Side-chain substitutions in a minibinder against a LysR-family protein

The starting design was a 64-residue minibinder that rested two helices, and the loop between them, against a possible transcriptional activator of the LysR family. All structures and binding changes described here were predicted by computation, and none was observed experimentally.

Target sequence: MNYKHLYYFWHVAENGHLTQTAQKLHVSQSALSAQIKQLEEWLGTPLFERTGRKLVLTQAGYIARQYADRIFHEGENLVNQLKQGMDGSDLVVRIGHASTMSRNFVEAFIHELVHQQDVQYRLHSMTPDQLFNELADHQIDIALANTSVRGSDKQLWQSRLLARQPVSVIGPPGRDIEQLTDVALRNNNWVLPPENMPLRAAFDMLSAEYNWQPRVLAEADDMAMLRLLARDTGALAVIPDVVVRDELTSGQLKRYLTLPNVFEHFYAITLKRPFEHPMVAKLLQRFV

Starting design: SKLEKYSKIIKRSIRSGMTEDELEDLLLIMFFFLSSSDSGDGPTLDDIISAMEELESFYEEVNR

Folding the sequences together gives this model.
């Protein structure tokens, strides 16, 4: 396979326009088309269909694009790794984080990067499912999530626990709550995670043990939404302290008590590969 | 019983993709509550340990 043919295909697949891509690459449109045609002939299948003046990817074209994305992204990683000390250019670190994750924790993780001169970082907020797809497609170098690698996926991924963050009963000031047994905890409205989340399981056991008789005002599976609901409804919540740090500092919310042995876990997830991104390796070394 | 109740709560969360660290934390909470009973009708230490081992086995089955 001629990788230059794949490179031209890759650029055309991004734009869908031969003329615009030819101009960008400083080649004639006829030369660009010929390079793509040679790739199609070598593969034995068309990668584009013509619909009027536009090129539309075939099914084989979508597969080829996915692989081309990976190939040229790894090529960029190679160049970045080998050129790091030669011209002083910035390394790029691509960080995906779950959209449901605490912004304060993501900020703290990135703060560690700021001490590393000559590093550029790109942040991508995405769903938890997208994190694994983006890692597999080499679109991000590291994922931040509240989950770790599942069973058979450990062949492709590795995960590291970055932090165990304490969880507290949080709410507006003015309640007489100091202990798990306090009557002021009973018969309140609560903002909670859904029943299927581990934090909710801890809450359900605590509330049953101490007879809190909670009323669920709202459920949210998103830490940013839990923060807003806790701030704006007057209800009690169980939230990691880090999520509501600003509200605790300002006094809009009060931490009434920290729940014993209740934590939220934060993970970094990376692809297993022969060479780690040098900045990812350095960052993760601090959490050993 | 409290043992059955807490086991059901933890199982529901296991089905949803709990981590091993989260399981350990929840099992310790359950152990603390069940082992602190003053009642002679509460579960024995062996019963509590057996339930914890069953939950660990269930976790491994779900996450295989």
């Amino acid at each position: 396979m001629n990788y230059k043919h794949l490179y031209y295909f890759w650029h055309v697949a991004e734009n869908g326009h031969l003329t615009q891509t030819a101009q960008k690459l400083h080649v004639s449109q006829s030369a660009l088309s010929a390079q793509i045609k040679q790739l199609e002939e070598w593969l034995g299948t068309p990668l584009f269909e013509r619909t009027g003046r536009k090129l539309v990817l075939t099914q084989a074209g979508y597969i080829a694009r996915q692989y081309a994305d990976r190939i040229f992204h790894e090529g960029e990683n190679l160049v970045n790794q080998l050129k790091q000390g030669m011209d002083g250019s910035d390394l790029v670190v691509r960080i995906g984080h779950a959209s449901t994750m605490s912004r304060n924790f993501v900020e703290a993780f990135i703060h560690e990067l700021v001490h590393q001169q000559d590093v550029q970082y790109r942040l991508h907020s995405m769903t938890p499912d997208q994190l694994f797809n983006e890692l597999a497609d080499h679109q991000i170098d590291i994922a931040l999530a509240n989950t770790s690698v599942r069973g058979s996926d450990k062949q492709l991924w590795q995960s590291r626990l970055l932090a165990r963050q304490p969880v507290s009963v949080i709410g507006p000031p003015g309640r007489d709550i100091e202990q798990l047994t306090d009557v002021a905890l009973r018969n309140n409205n609560w903002v909670l995670p859904p029943e299927n989340m581990p934090l909710r399981a801890a809450f359900d056991m605590l509330s049953a043990e101490y007879n809190w008789q909670p009323r669920v005002l709202a459920e949210a599976d998103d830490m940013a939404m839990l923060r807003l609901l806790a701030r704006d409804t007057g209800a009690l919540a169980v939230i990691p302290d880090v999520v509501v740090r600003d509200e605790l500092t300002s006094g809009q919310l009060k931490r009434y008590l920290t729940l014993p042995n209740v934590f939220e876990h934060f993970y970094a997830i990376t692809l297993k590969r022969p060479f780690e991104h040098p900045m990812v390796a350095k960052l993760l070394q601090r959490f050993v | 019983s409290k043992l059955e109740k807490y086991s059901k709560i933890i199982k529901r969360s296991i089905r949803s993709g709990m981590t091993e660290d989260e399981l350990e934390d929840l099992l310790l909470i359950m152990f603390f509550f069940l082992s602190s009973s003053d009642s002679g009708d509460g579960p024995t230490l062996d019963d509590i340990i057996s339930a914890m081992e069953e939950l660990e086995s269930f976790y491994e089955e779900v996450n295989r």

Much of the binder lay along a target helix. Y6, I9 and I10 of the binder's first helix and L26, I29 and F33 of its second surrounded the target's M205, while K2 and Y6 made polar contacts with the target's E209. Further along, the binder's R12, S13 and S16 met a target loop at E195 and N196. The binder's T19, D21, E22 and D25 faced a strand region bearing the target's R164, H265 and Y267.

1. The binder with E to L at position 22 and D to L at position 25 was predicted to bind less avidly than the starting design. In the second helix, E22 had lain against the target's P198 and H265, while D25 had formed a salt bridge with R164 and hydrogen bonds with H265 and N261. Leucine can supply neither charge nor side-chain hydrogen bonds, which may explain the decline. The variant could not be placed reliably on the target, however, and the substitutions could not be judged separately. Neither was kept.

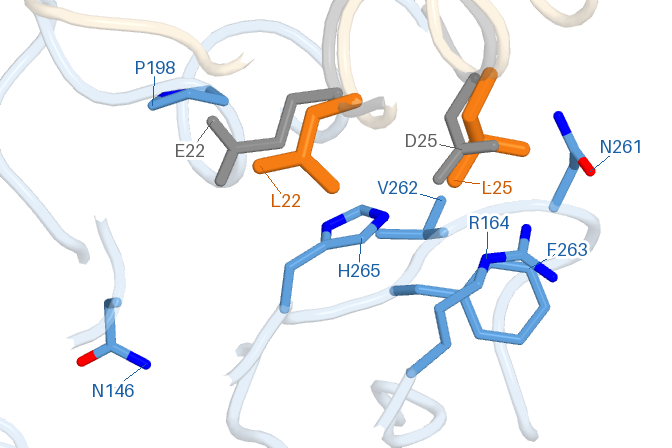
E22L and D25L laid onto the earlier pose near the target's R164, P198, N261 and H265, with old side chains gray, new ones orange and target residues blue. Each close-up shows one of several predicted models, with close polar atoms joined by dashes; the text goes by what most predictions agree on, which may be fewer bonds.

2. For the variant with F to M at position 33, predicted binding remained about the same. Methionine preserved this second-helix position's contacts with the target's M205, L206 and E209 but no longer reached Y210, and the binder's D25 lost its backbone hydrogen bond to N261. A flexible nonpolar chain apparently served as well as the ring. The starting design was retained.

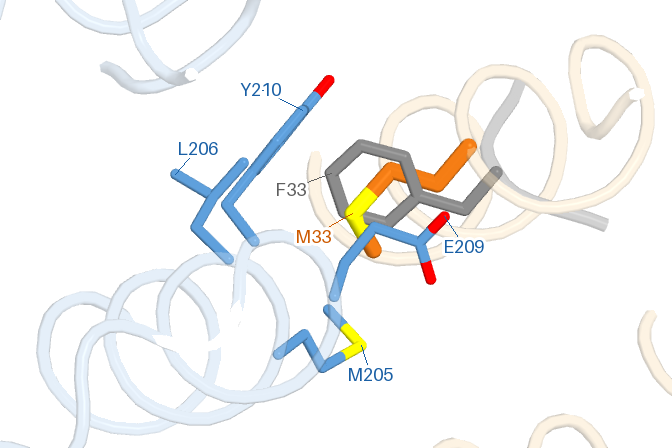
F33M beside the target's M205, L206, E209 and Y210.

3. As a variant of the starting design, K to F at position 5 was a stronger binder in the prediction. The lysine, in the first helix, had only grazed the target's A208, whereas phenylalanine settled against it, plausibly because a broad nonpolar face suits alanine's methyl group. The binder's S16 also gained a hydrogen bond to the target's N196. This variant became the best design so far.

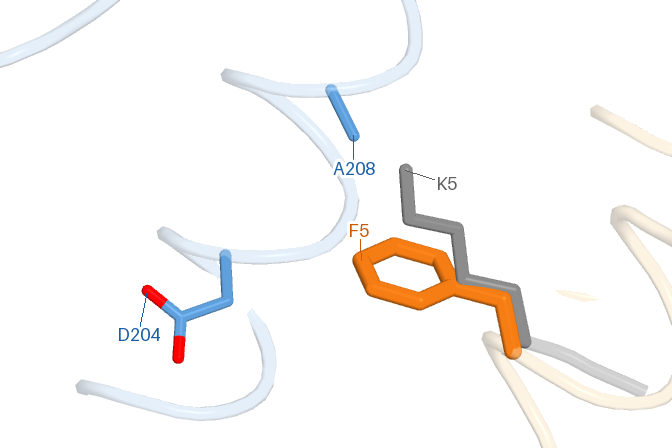
K5F near the target's D204 and A208.

4. The binder with E to F at position 24 was expected to bind far less avidly than the best design so far, and was set aside. Neither side chain at this second-helix position touched the target consistently. The binder's I9 lost contact with the target's M205, but the contacts did not explain so large a decline.

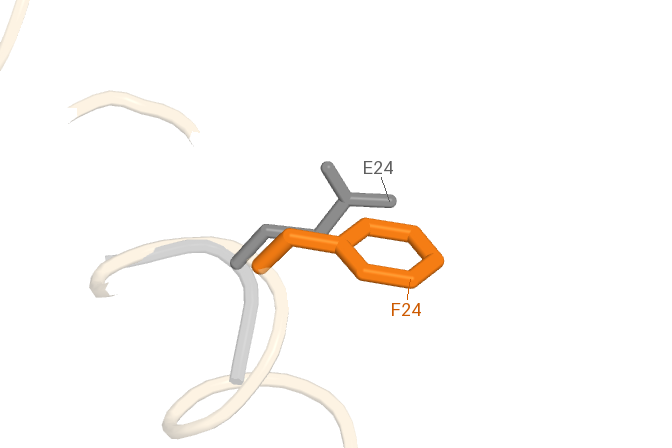
E24F, with no target residue close enough to be drawn.

5. For the variant with G to E at position 17, computed binding deteriorated sharply. The glycine, in the connecting loop, had brushed the target's R150 and P198, and glutamate brushed only P198. That small difference explained little. Glycine permits backbone angles that are difficult for other residues, and the loop may have depended on them. G17 was retained.

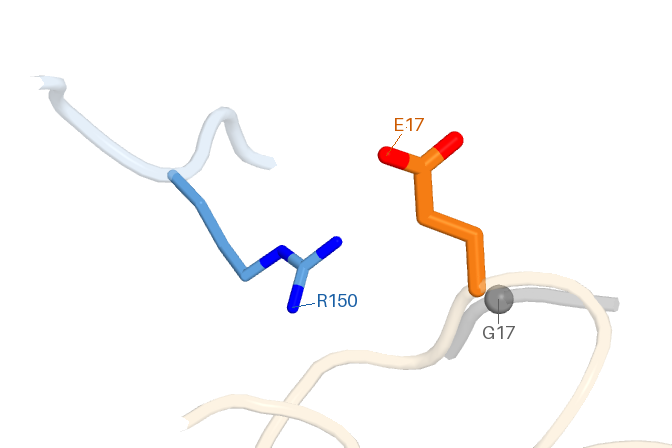
G17E near the target's R150.

6. As a variant of the best design so far, S to A at position 16 was modelled as a weaker binder and was not kept. Alanine, at the end of the first helix, still lay against the target's N196, but lacked the hydroxyl that had hydrogen-bonded to it, a possible cause of the decline. Elsewhere, the binder's I9 lost contact with M205 and its N63 came against R150.

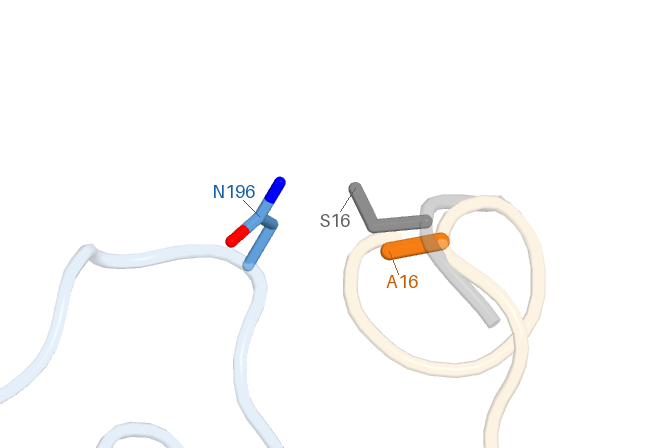
S16A beside the target's N196.

7. The binder with D to A at position 25 was predicted to bind far less avidly than the best design so far. The salt bridge to the target's R164 and the hydrogen bonds to H265 and N261 disappeared, and alanine made no lasting contact in their place. The binder's T19 also lost its hydrogen bond to Y267, and I29 its contact with N261. The aspartate therefore seemed to anchor this part of the interface, and it was retained.

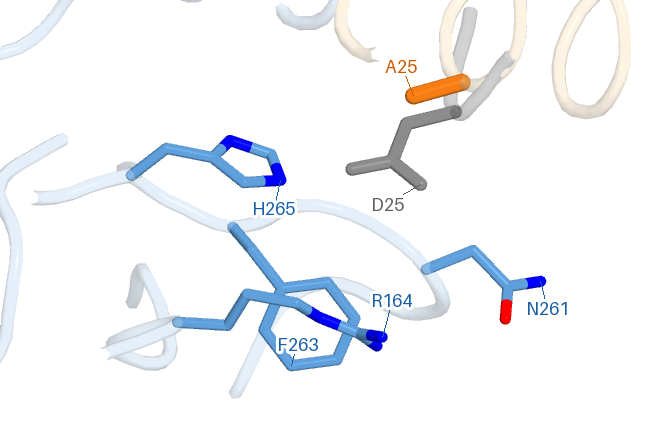
D25A facing the target's R164, N261, F263 and H265.

8. For the variant with M to F at position 30 and F to L at position 33, predicted binding improved. M30 had only skimmed the target's M205, and F30 had no persistent target contact. L33, like methionine before it, met M205, L206 and E209 without reaching Y210, while the binder's L26 lost contact with M205. These contacts did not account for the gain, and neither substitution could be credited alone. Both were carried forward in the best design so far.

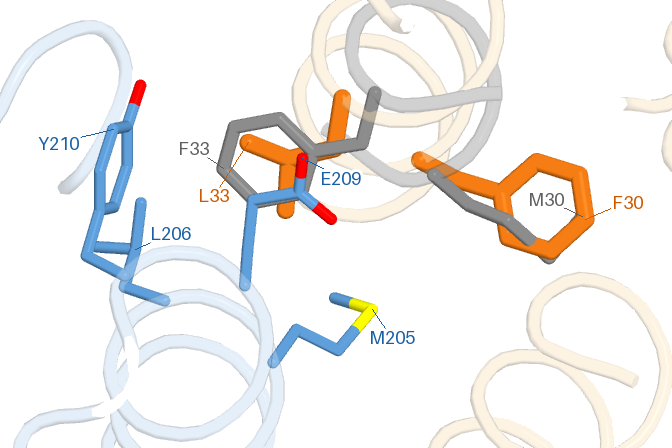
M30F and F33L, with the target's M205, L206, E209 and Y210.

9. As a variant of the best design so far, L to R at position 33 was computed to be a much weaker binder. Arginine lay against the target's E209 and hydrogen-bonded to Y210, but gave up M205 and L206. Phenylalanine, methionine and leucine had all covered that nonpolar patch, and the new polar contact appeared to be poor compensation for leaving it. L33 stayed.

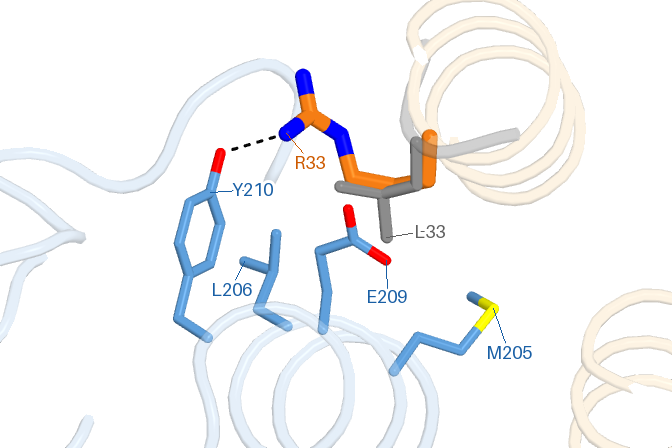
L33R beside the target's M205, L206, E209 and Y210.

10. The binder with L to A at position 26 was expected to bind less avidly than the best design so far. Leucine had extended from the second helix onto the target's P198, A201 and A202, whereas alanine made only marginal contact with M205. The binder's R12 also lost a salt bridge to D204. Such small target side chains probably needed a larger partner to fill the space above them, and L26 was retained.

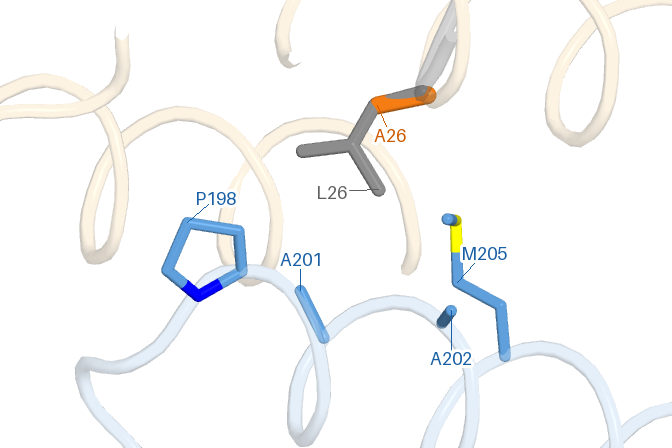
L26A near the target's P198, A201, A202 and M205.

11. For the variant with Y to W at position 6, modelled binding deteriorated greatly, and the substitution was dropped. From the first helix, tyrosine had set its ring against the target's M205 and hydrogen-bonded to E209. Tryptophan is bulkier and has no hydroxyl, so it may have been unable to do both. This reading was tentative, because no dependable pose was obtained.

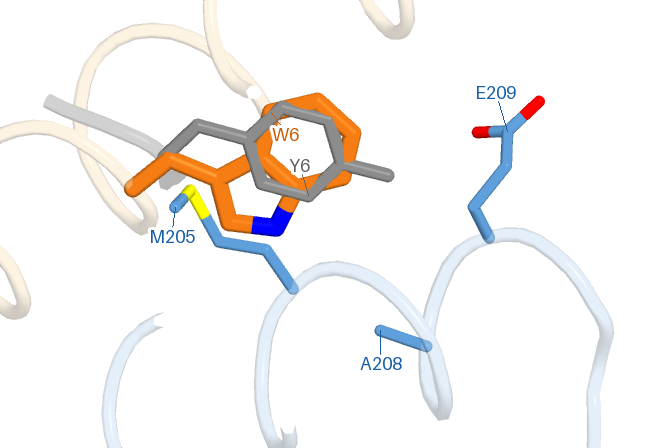
Y6W near the target's M205, A208 and E209.

12. As a variant of the best design so far, D to N at position 25 with L to Y at position 33 was predicted to be a far weaker binder. Uncharged N25 lost the salt bridge to the target's R164 and scarcely reached H265. Y33 kept M205 and L206, left E209, and extended to A202 and P260, hydrogen-bonding to the latter's backbone. The pose shifted, rearranging the binder's contacts with E195 and N196 and separating its M18 from P198, while its T19 lost the hydrogen bond to Y267. The lost charge was a plausible cause, given trial 7, but tyrosine may have contributed. Neither was kept.

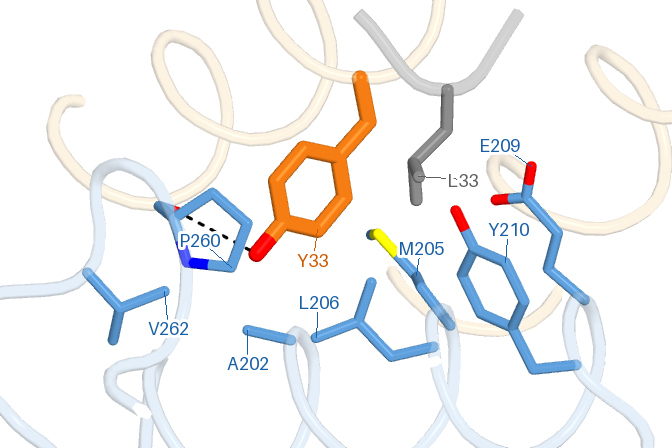
L33Y among the target's A202, M205, L206, E209, Y210 and P260.

13. The binder with E to H at position 22 was expected to bind far less avidly than the best design so far. Glutamate had sat close to the like-charged E264 of the target. Histidine removed that pairing, kept the contacts with P198 and H265, and added hydrogen bonds to E264 and H265, although the binder's M18 lost contact with P198. These mostly favorable-looking changes left the decline unexplained. The substitution was discarded.

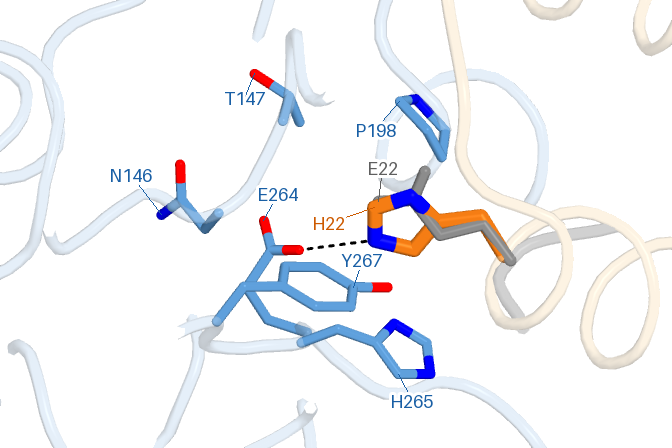
E22H among the target's P198, E264, H265 and Y267.

14. For the variant with E to N at position 22 and I to W at position 29, computed binding deteriorated. N22 touched the target's P198 and hydrogen-bonded to H265. I29 had rested against M205 and N261, whereas tryptophan left N261 and spread over A202, M205, L206, P260 and V262. The broader contact did not yield a better prediction, though this trial alone could not assign the loss to either substitution. The pair was not kept.

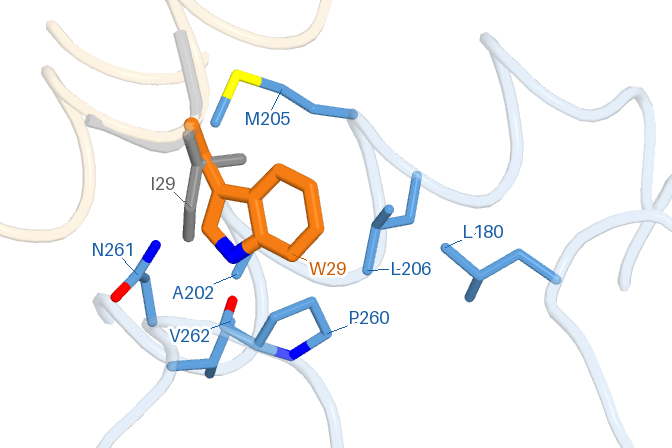
I29W among the target's A202, M205, L206, P260, N261 and V262.

15. As a variant of the best design so far, S to Q at position 16 was modelled as a weaker binder. Glutamine lay against the target's N196 as serine had, but the binder's S13 lost its hydrogen bond to that residue's backbone. Together with trial 6, this suggested that the site suited a side chain both small and polar. S16 was retained.

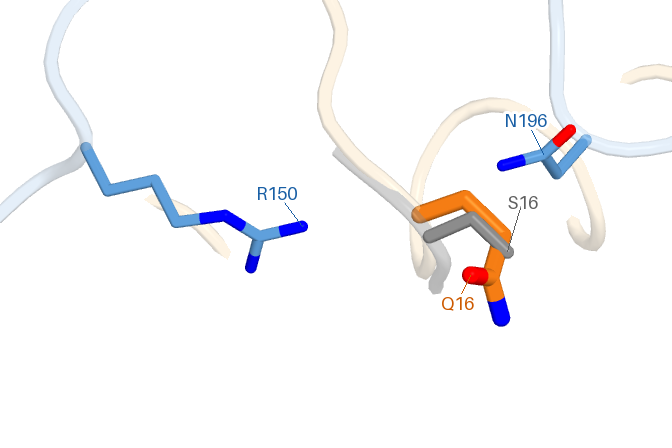
S16Q near the target's R150 and N196.

16. The binder with E to N at position 22, alone this time, was predicted to bind more avidly than the best design so far, and replaced it. Asparagine kept contact with the target's P198, left H265, and removed the negative charge near E264. The binder's I29 gained contact with A202, while M18 lost P198. Relief of repulsion may have helped, but histidine had offered that too, so asparagine's smaller size may also have mattered. The comparison pointed to W29 as the liability in trial 14, perhaps through crowding.

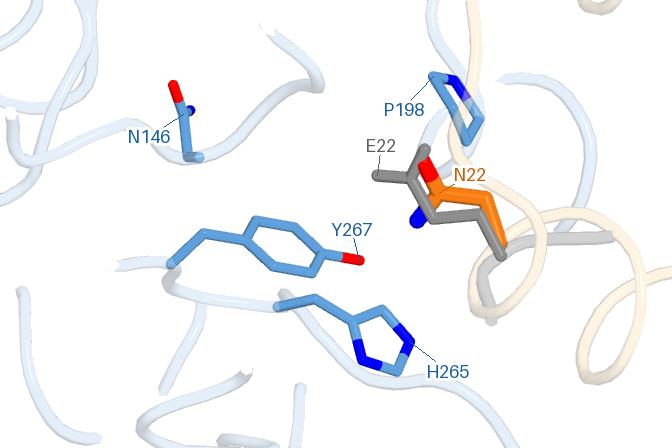
E22N near the target's P198, H265 and Y267.

17. For the variant with R to M at position 12 and D to E at position 21, predicted binding deteriorated sharply. In the first helix, methionine lost arginine's salt bridge to the target's E195 and hardly reached that residue. In the second, E21 reproduced aspartate's contact with H265 and hydrogen bond to Y267. The lost charge pair was the more visible explanation, but the substitutions were not tested separately. Neither was adopted.

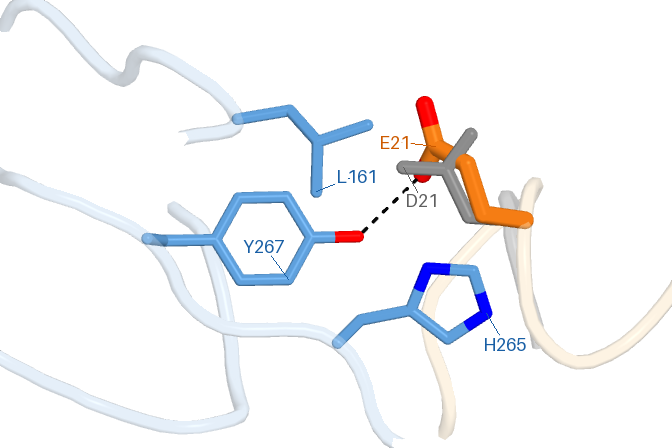
D21E beside the target's L161, H265 and Y267.

The best design overall was that of trial 16, which carried K to F at position 5, E to N at 22, M to F at 30 and F to L at 33. It was predicted to bind far more strongly than the starting design, through a confidently modelled interface, although neither F5 nor F30 was among its steady contacts.

Final design: SKLEFYSKIIKRSIRSGMTEDNLEDLLLIFFFLLSSSDSGDGPTLDDIISAMEELESFYEEVNR

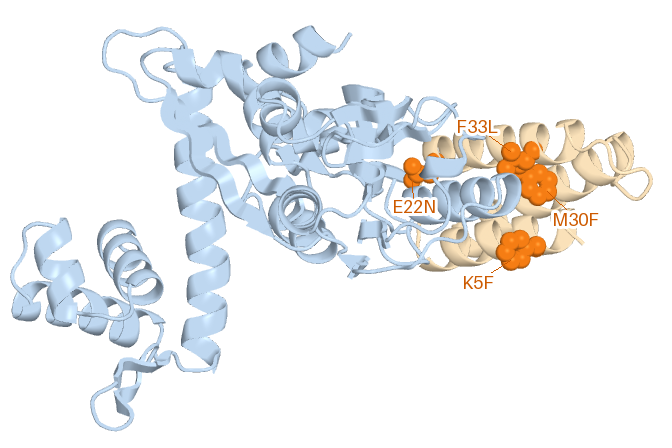
The final complex, with the target pale blue, the binder pale orange and the side chains that differ from the start as orange spheres.

Taken together, the predictions favored nonpolar coverage of the target's surface from P198 to L206, centered on M205. The binder supplied it through Y6, I9, I10, L26, I29 and L33, with Y6 also hydrogen-bonding to E209. Position 26 needed more bulk than alanine, position 33 accepted phenylalanine, methionine or leucine, and position 5 did better with phenylalanine than lysine.

Around this core, the predictions favored an aspartate at binder position 25 for the target's R164 and H265, a serine at 16 for N196, and a small neutral amide at 22 near E264. The final design also kept R12 paired with the target's E195, K2 with E209, and T19 and D21 with Y267, although these were not tested individually. The predictions argued against tryptophan at binder positions 6 or 29, arginine at 33, histidine at 22 and removal of the charge at 25. They also disfavored glutamate in place of G17 and phenylalanine in place of E24, even though those positions made little or no contact with the target.